The target is bacterial phosphopantetheine adenylyltransferase.

Target sequence: MGKRVVYPGTFDPPHYGHLDIVKRSARIFDEVVVAVAKKPRKFLLFDAEERVKMFEKMVEDIPNVEVKMFDCLLVDFMKREGINVIVRGVRLFTDFEYELQIALTNYKLAGVETVFMMPSQEYIHISSTIVRDVASYCGDLDNMVHPYVKQKLREKFNCGS

Starting minibinder: QRVEFTEEQREELRRILRAMREAIDEAEPAAEDEDDEERRIDLEENVALYERSVEAGTGPEGFEDFLRDLDRRFLRFLRRLLQ

Computed backbone of the complex, before any changes:
Amino acid sequence: MGKRVVYPGTFDPPHYGHLDIVKRSARIFDEVVVAVAKKPRKFLLFDAEERVKMFEKMVEDIPNVEVKMFDCLLVDFMKREGINVIVRGVRLFTDFEYELQIALTNYKLAGVETVFMMPSQEYIHISSTIVRDVASYCGDLDNMVHPYVKQKLREKFNCGS
Amino acid sequence: QRVEFTEEQREELRRILRAMREAIDEAEPAAEDEDDEERRIDLEENVALYERSVEAGTGPEGFEDFLRDLDRRFLRFLRRLLQ
């Protein structure tokens, strides 16, 4: 049975932890849709088009992955796309009580399943918050983000060459 | 399998959801922590989905008990999410 899954998030910016989840999902599922949230209620470093472009660059060599944006409830996006499975990344300090509540709500109200996936040990410590913090001091982003994302971060913070 | 809510049930569920939304709006997230902001956004989406069910007048079997149980735990969730 072929399965399309959605991997939703803000991705501000996308990083290697996100990419690892996508790669692992792409080996398990027939198609992975990375769904970039267009307008969360908080300030973002990059707009939705920039975040989509960054993720597209990261996954350009993975044929069964596509990147889309959405500006509605995730479950409405999923219904429109015919997707019934959500992949959520977990990190070292993920609050599973919280994640189980989200998954339970989505299942009870929208009939969707949730799969939790952990990045490899190499990337489990990376978060967009850490990436933005390191970038704000023009720090070393190697091993955290794709070169295209690194370039955009350095431009945003005027880090020179 | 969906069941219809009585008007009394809808009124109580609306009160519960209003209290949840007020608590989310009053909470002060750690602004620089993306994980806390993502969790707050996820909670807002859950509440919106609950509100949709109540406005439609129907929900899955056990939905009322589910929301009452969540209401009892909701402030604990917020405190863990937004510290």
């Amino acid at each position: 049975m072929g399965k399309r899954v959605v991997y939703p998030g803000t991705f501000d910016p996308p990083h290697y932890g996100h990419l690892d989840i996508v790669k692992r999902s792409a080996r398990i599922f027939d198609e992975v849709v990375v769904a970039v949230a267009k307008k969360p209620r908080k300030f973002l470093l990059f707009d939705a088009e920039e975040r989509v472009k960054m993720f597209e660059k990261m996954v350009e060599d993975i044929p069964n992955v596509e990147v889309k944006m959405f500006d509605c409830l995730l479950v409405d996006f999923m219904k429109r796309e015919g997707i019934n499975v959500i992949v959520r990344g977990v990190r070292l300090f993920t609050d599973f009580e919280y994640e189980l509540q989200i998954a339970l709500t989505n299942y009870k109200l929208a009939g969707v399943e949730t799969v939790f996936m952990m990045p490899s040990q190499e990337y489990i410590h990376i978060s967009s918050t850490i990436v933005r913090d390191v970038a704000s001091y023009c720090g070393d982003l190697d091993n955290m983000v794709h070169p295209y994302v690194k370039q955009k971060l350095r431009e945003k913070f005027n880090c020179g060459s | 399998q969906r069941v219809e809510f009585t008007e009394e049930q809808r009124e109580e569920l609306r009160r519960i959801l209003r209290a949840m939304r007020e608590a989310i709006d009053e909470a002060e997230p750690a602004a620089e922590d993306e994980d806390d902001e993502e969790r707050r956004i996820d909670l807002e989406e859950n509440v919106a989905l609950y509100e949709r069910s109540v406005e439609a007048g129907t929900g899955p079997e056990g939905f009322e008990d589910f929301l009452r149980d969540l209401d009892r735990r909701f402030l604990r969730f917020l405190r863990r999410l937004l510290q």

None of these binders was made or assayed, so all structures and effects on binding are predictions.

The first design carried the binder replacement R40F and was predicted to stabilize the complex. R40, on helix 2, had placed its positive charge near the target's R41. Phenylalanine made no lasting contact, so the benefit probably came from removing that repulsion. The binder also shifted, forming a salt bridge from its E37 to target R132 and hydrogen bonds from its N46 and Y50 to target N106, while giving up some contact with target Y98. This design became the running best.

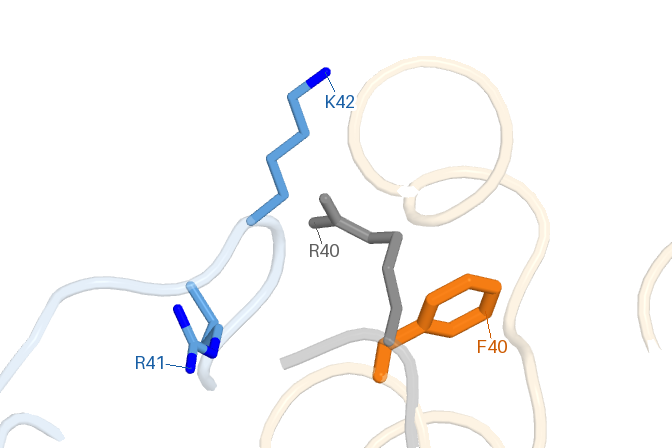
R40F beside target R41 and K42, with the old side chain in gray, the new one in orange and target residues in blue. Only one of the repeated predictions is pictured each time, with dashes for its possible hydrogen bonds; the text counts only contacts that most of the models share.

Adding N46D and L49E together on helix 2 was predicted to destabilize the complex severely. N46 had hydrogen-bonded to target N106, and L49 had rested against target V75, N106 and L109. The variant could not be placed reliably, leaving its contacts unknown. Burying two carboxylates against an uncharged, partly hydrophobic surface would plausibly be costly, though neither replacement could be blamed alone.

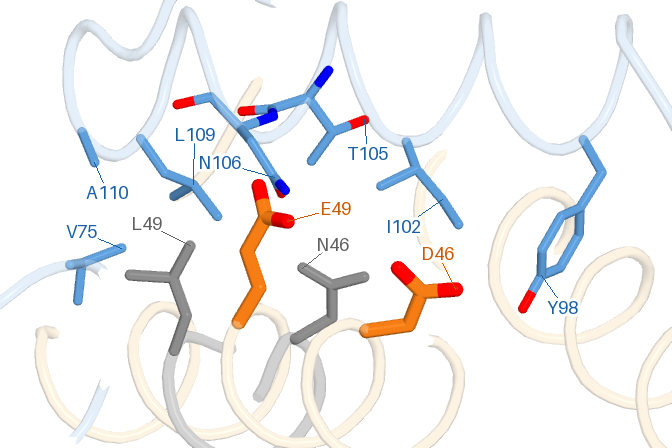
N46D and L49E overlaid on the earlier design's pose, near target V75, I102, T105, N106 and L109.

The next design paired P29I on helix 1 with L49M, and the prediction was a much less stable complex. P29 had only grazed target K42, and isoleucine found no consistent partner. Methionine kept leucine's contacts with target V75, N106 and L109, but the binder moved and its E34 lost hydrogen bonds to target H15 and H18. Either losing proline's backbone constraint or introducing a more flexible side chain at 49 could have been responsible.

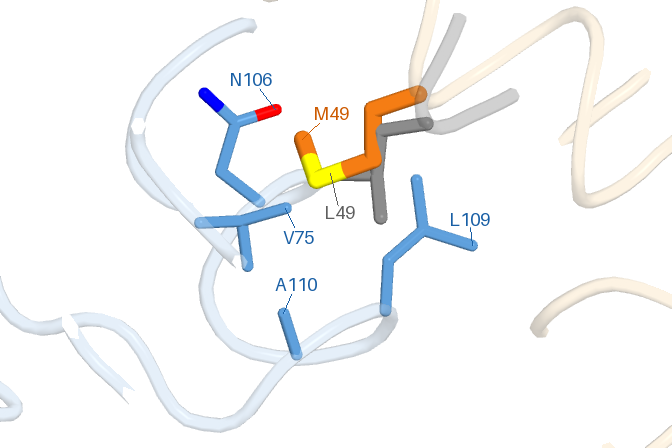
L49M among target V75, N106, L109 and A110.

On its own, L49K was predicted to destabilize the complex strongly. Lysine still lay against target V75 and hydrogen-bonded to target N106, but lacked leucine's contact with target L109. Binder Y50 also lost its hydrogen bond to target N106. This patch seemed to suit a branched hydrocarbon better than a chain ending in a charge.

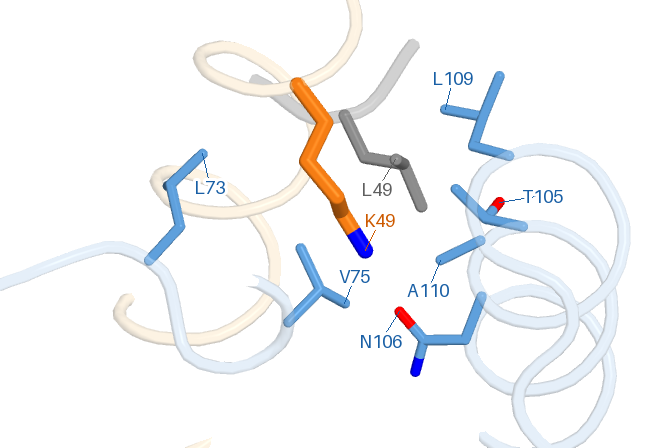
L49K with target L73, V75, T105, N106 and L109.

For N46Y, a large destabilization was predicted. The small amide of N46 had hydrogen-bonded to target N106, whereas the tyrosine variant yielded no trustworthy binding arrangement. The ring may have been too bulky. Together with the earlier design containing aspartate, this suggested a preference for a small, neutral, polar side chain.

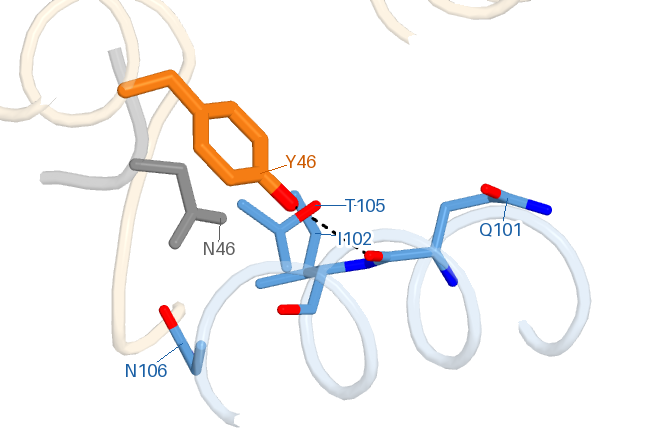
N46Y near target Q101, I102, T105 and N106.

E45Q, also on helix 2, was predicted to make the complex more stable than R40F alone. Both glutamate and glutamine lay against target L73 and hydrogen-bonded to the backbone of target L74. A neutral amide may have done this job at a lower cost of shedding water. Elsewhere, binder R39 gained salt bridges to target D95 and E99, although binder D36 came near the like-charged D95. The running best now carried R40F and E45Q.

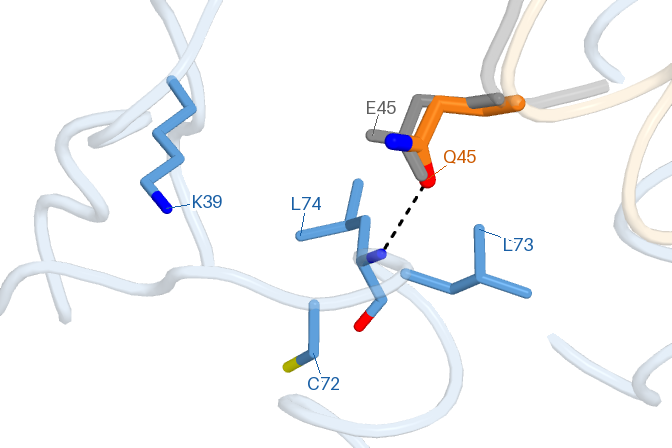
E45Q alongside target K39, C72, L73 and L74.

The helix 2 replacement R39F was predicted to destabilize the complex. Arginine had paired with target D95 and E99, while its backbone hydrogen-bonded to target Y98. Phenylalanine leaned on target T94 and Y98 but kept none of those polar interactions. Aromatic packing apparently could not substitute for a positive charge beside two acids.

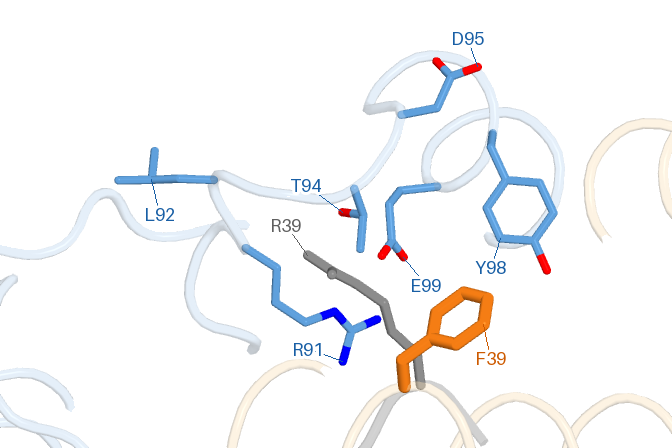
R39F with target R91, T94, D95, Y98 and E99.

On helix 3, D69N left the predicted stability essentially unchanged. Aspartate and asparagine have similar reach, and each only brushed target Q101, so the charge probably mattered little there. The replacement was not kept.

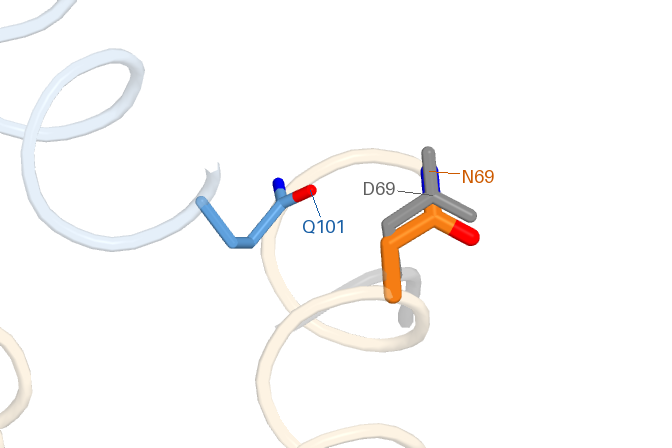
D69N next to target Q101.

With F66W, on the same helix, the model predicted a less stable complex. F66 had lain against target K108 and made a backbone hydrogen bond to target Q101. Tryptophan contacted target L104 and K108 but lost that bond, and binder R39 lost its salt bridge to target E99. The larger ring may have disturbed the fit.

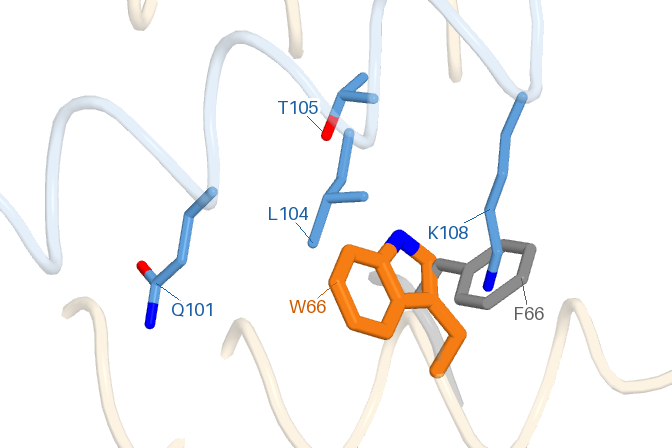
F66W among target Q101, L104, T105 and K108.

Combining I24Q on helix 1 with E34Q on helix 2 was predicted to destabilize the complex greatly. E34 had hydrogen-bonded to target H15, H18 and the backbone of S128, while nestling against S127 and S128. Q34 retained only the hydrogen bond from its own backbone to target T129. A carboxylate accepts hydrogen bonds through both oxygens, which probably suited this cluster of donors. Position 24 had no persistent target contact in either form, but I24Q might have contributed by unsettling the binder's fold.

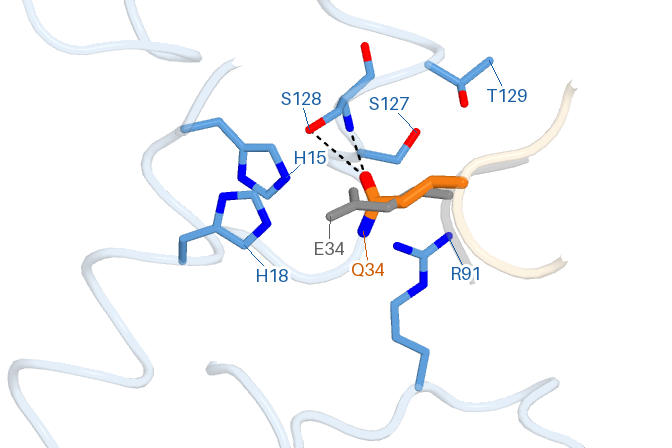
E34Q with target H15, H18, S127, S128 and T129.

E44I made no appreciable difference to predicted stability. Although on helix 2, neither side chain engaged the target consistently, which probably explained the tolerance for such different chemistry. A new contact between binder P60 and target K108 brought no evident benefit, and the running best stood.

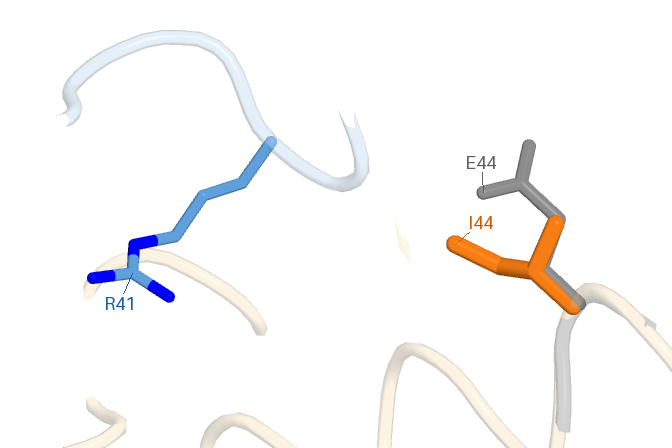
E44I near target R41.

In a binder loop, E32W was predicted to destabilize the complex. Glutamate and tryptophan each made only glancing contact with target T129, so the large ring gained little packing. Binder R39 lost its salt bridge to target E99, but the contacts at position 32 did not explain the result.

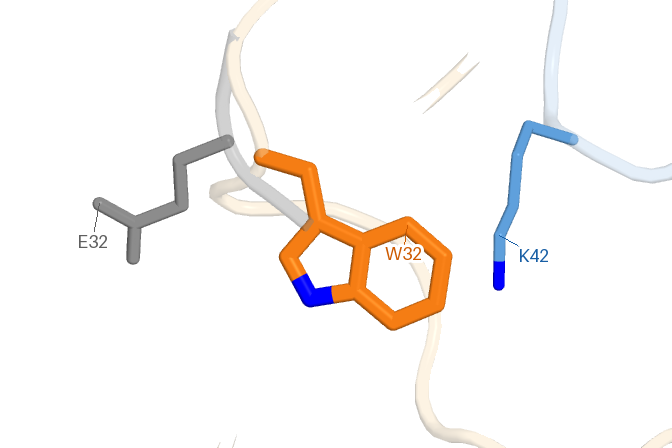
E32W with target K42.

At the same position, E32Y gave a large predicted destabilization. Tyrosine skimmed target R132 as well as T129, without settling on either. Binder R39 lost its salt bridge to target D95, and binder D42 lost contact with target I102. Both aromatic replacements may therefore have acted indirectly, by altering how helix 2 sat.

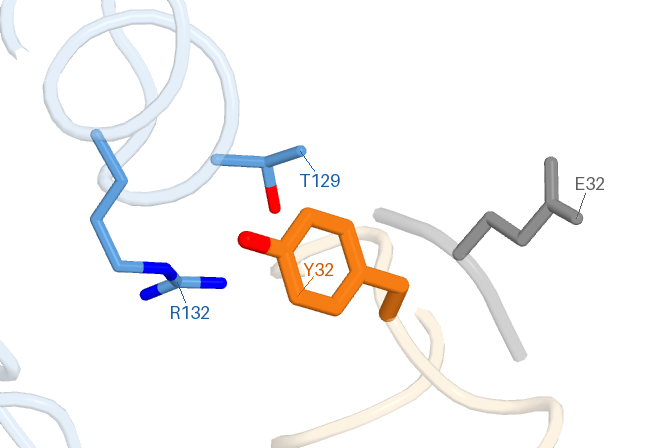
E32Y beside target T129 and R132.

Together, E32K and D69E were predicted to stabilize the complex. Lysine at 32 remained at the fringe of target T129, while the longer glutamate at 69 settled against target Q101, which aspartate had scarcely reached. Binder F74 gained contact with target Y98, and binder D36 no longer sat near the like-charged target D95. That repulsion had also vanished in several destabilizing designs, so its removal was unlikely to be the whole explanation. Extra reach at 69 may have helped, but neither replacement was tried alone. Both joined the running best.

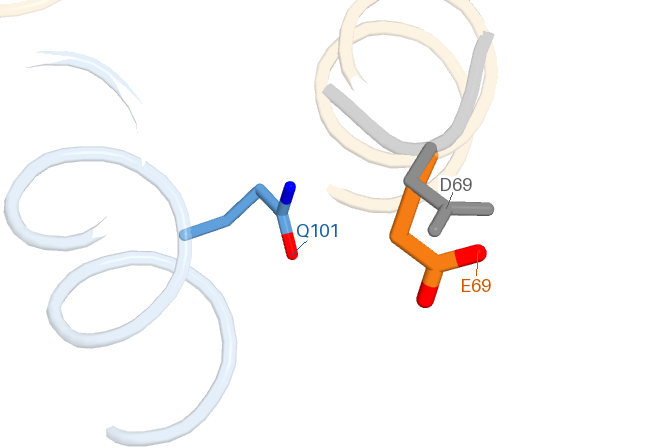
D69E next to target Q101.

A design with R39Y and Q45I was predicted to be far less stable in complex than this running best. Tyrosine lost arginine's salt bridges to target D95 and E99 and hardly reached target Y98. Isoleucine touched target L74, but its side chain could not reproduce glutamine's hydrogen bond to that residue's backbone. The binder shifted, and its E38 lost hydrogen bonds to target T10. Lost polar interactions at either replaced position could have contributed.

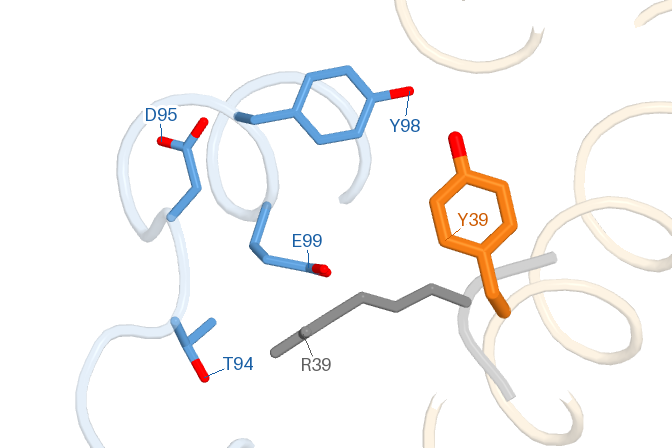
R39Y among target T94, D95, Y98 and E99.

L43F on helix 2 was predicted to destabilize the complex. Leucine had lightly touched target Y98 and I102, and phenylalanine pressed more fully against Y98. However, binder R39 lost its backbone hydrogen bond to that tyrosine and its salt bridge to target E99. The added packing seemed to cost more in neighbouring interactions than it returned.

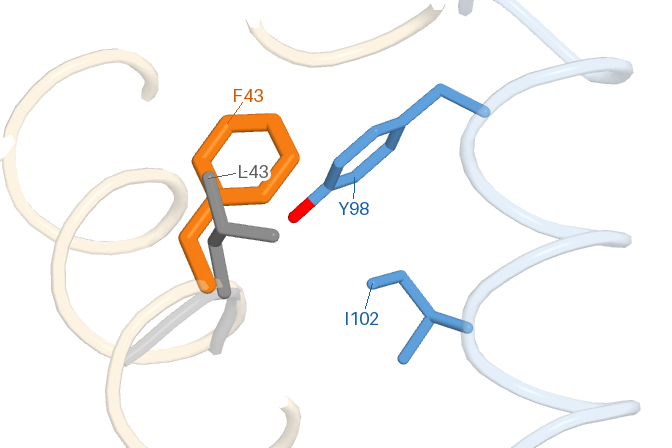
L43F beside target Y98 and I102.

The best design overall carried E32K, R40F, E45Q and D69E, and was predicted to form a much more stable complex than the starting binder, with a confidently modelled interface.

Final sequence: QRVEFTEEQREELRRILRAMREAIDEAEPAAKDEDDEERFIDLEQNVALYERSVEAGTGPEGFEDFLRELDRRFLRFLRRLLQ

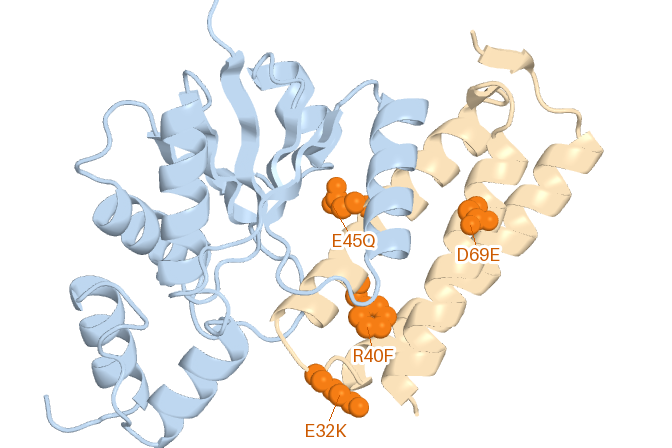
The whole final complex, with the target in pale blue, the binder in pale orange and side chains that differ from the start as orange spheres.

The predictions favored a binder whose helix 2 matched the changing chemistry of the target surface. At one end, acidic side chains carried the interface: E34 met target H15, H18 and S128, D35 met target R91, E37 met target R41 and R132, E38 met target T10, and D42 met target R88. Among them, a positive R39 was favored opposite target D95 and E99, as was an uncharged residue at 40 near target R41. Farther along, the preference was for neutral amides at 45 and 46, bonding to the target's L74 backbone and to its T105 and N106, and for leucine at 49 against target V75 and L109.

On helix 3, the predictions favored phenylalanine over tryptophan at 66, and glutamate at 69 when accompanied by lysine at loop position 32. Binder F74 and F77 lay against target Y98, while binder R73, R76 and R80 paired with target E97 or D95, although these positions, like several on helix 2, were never varied. The predictions argued against a charge at 49, bulky aromatics at 32, 39, 43 or 46, and trading established hydrogen bonds and salt bridges for extra packing.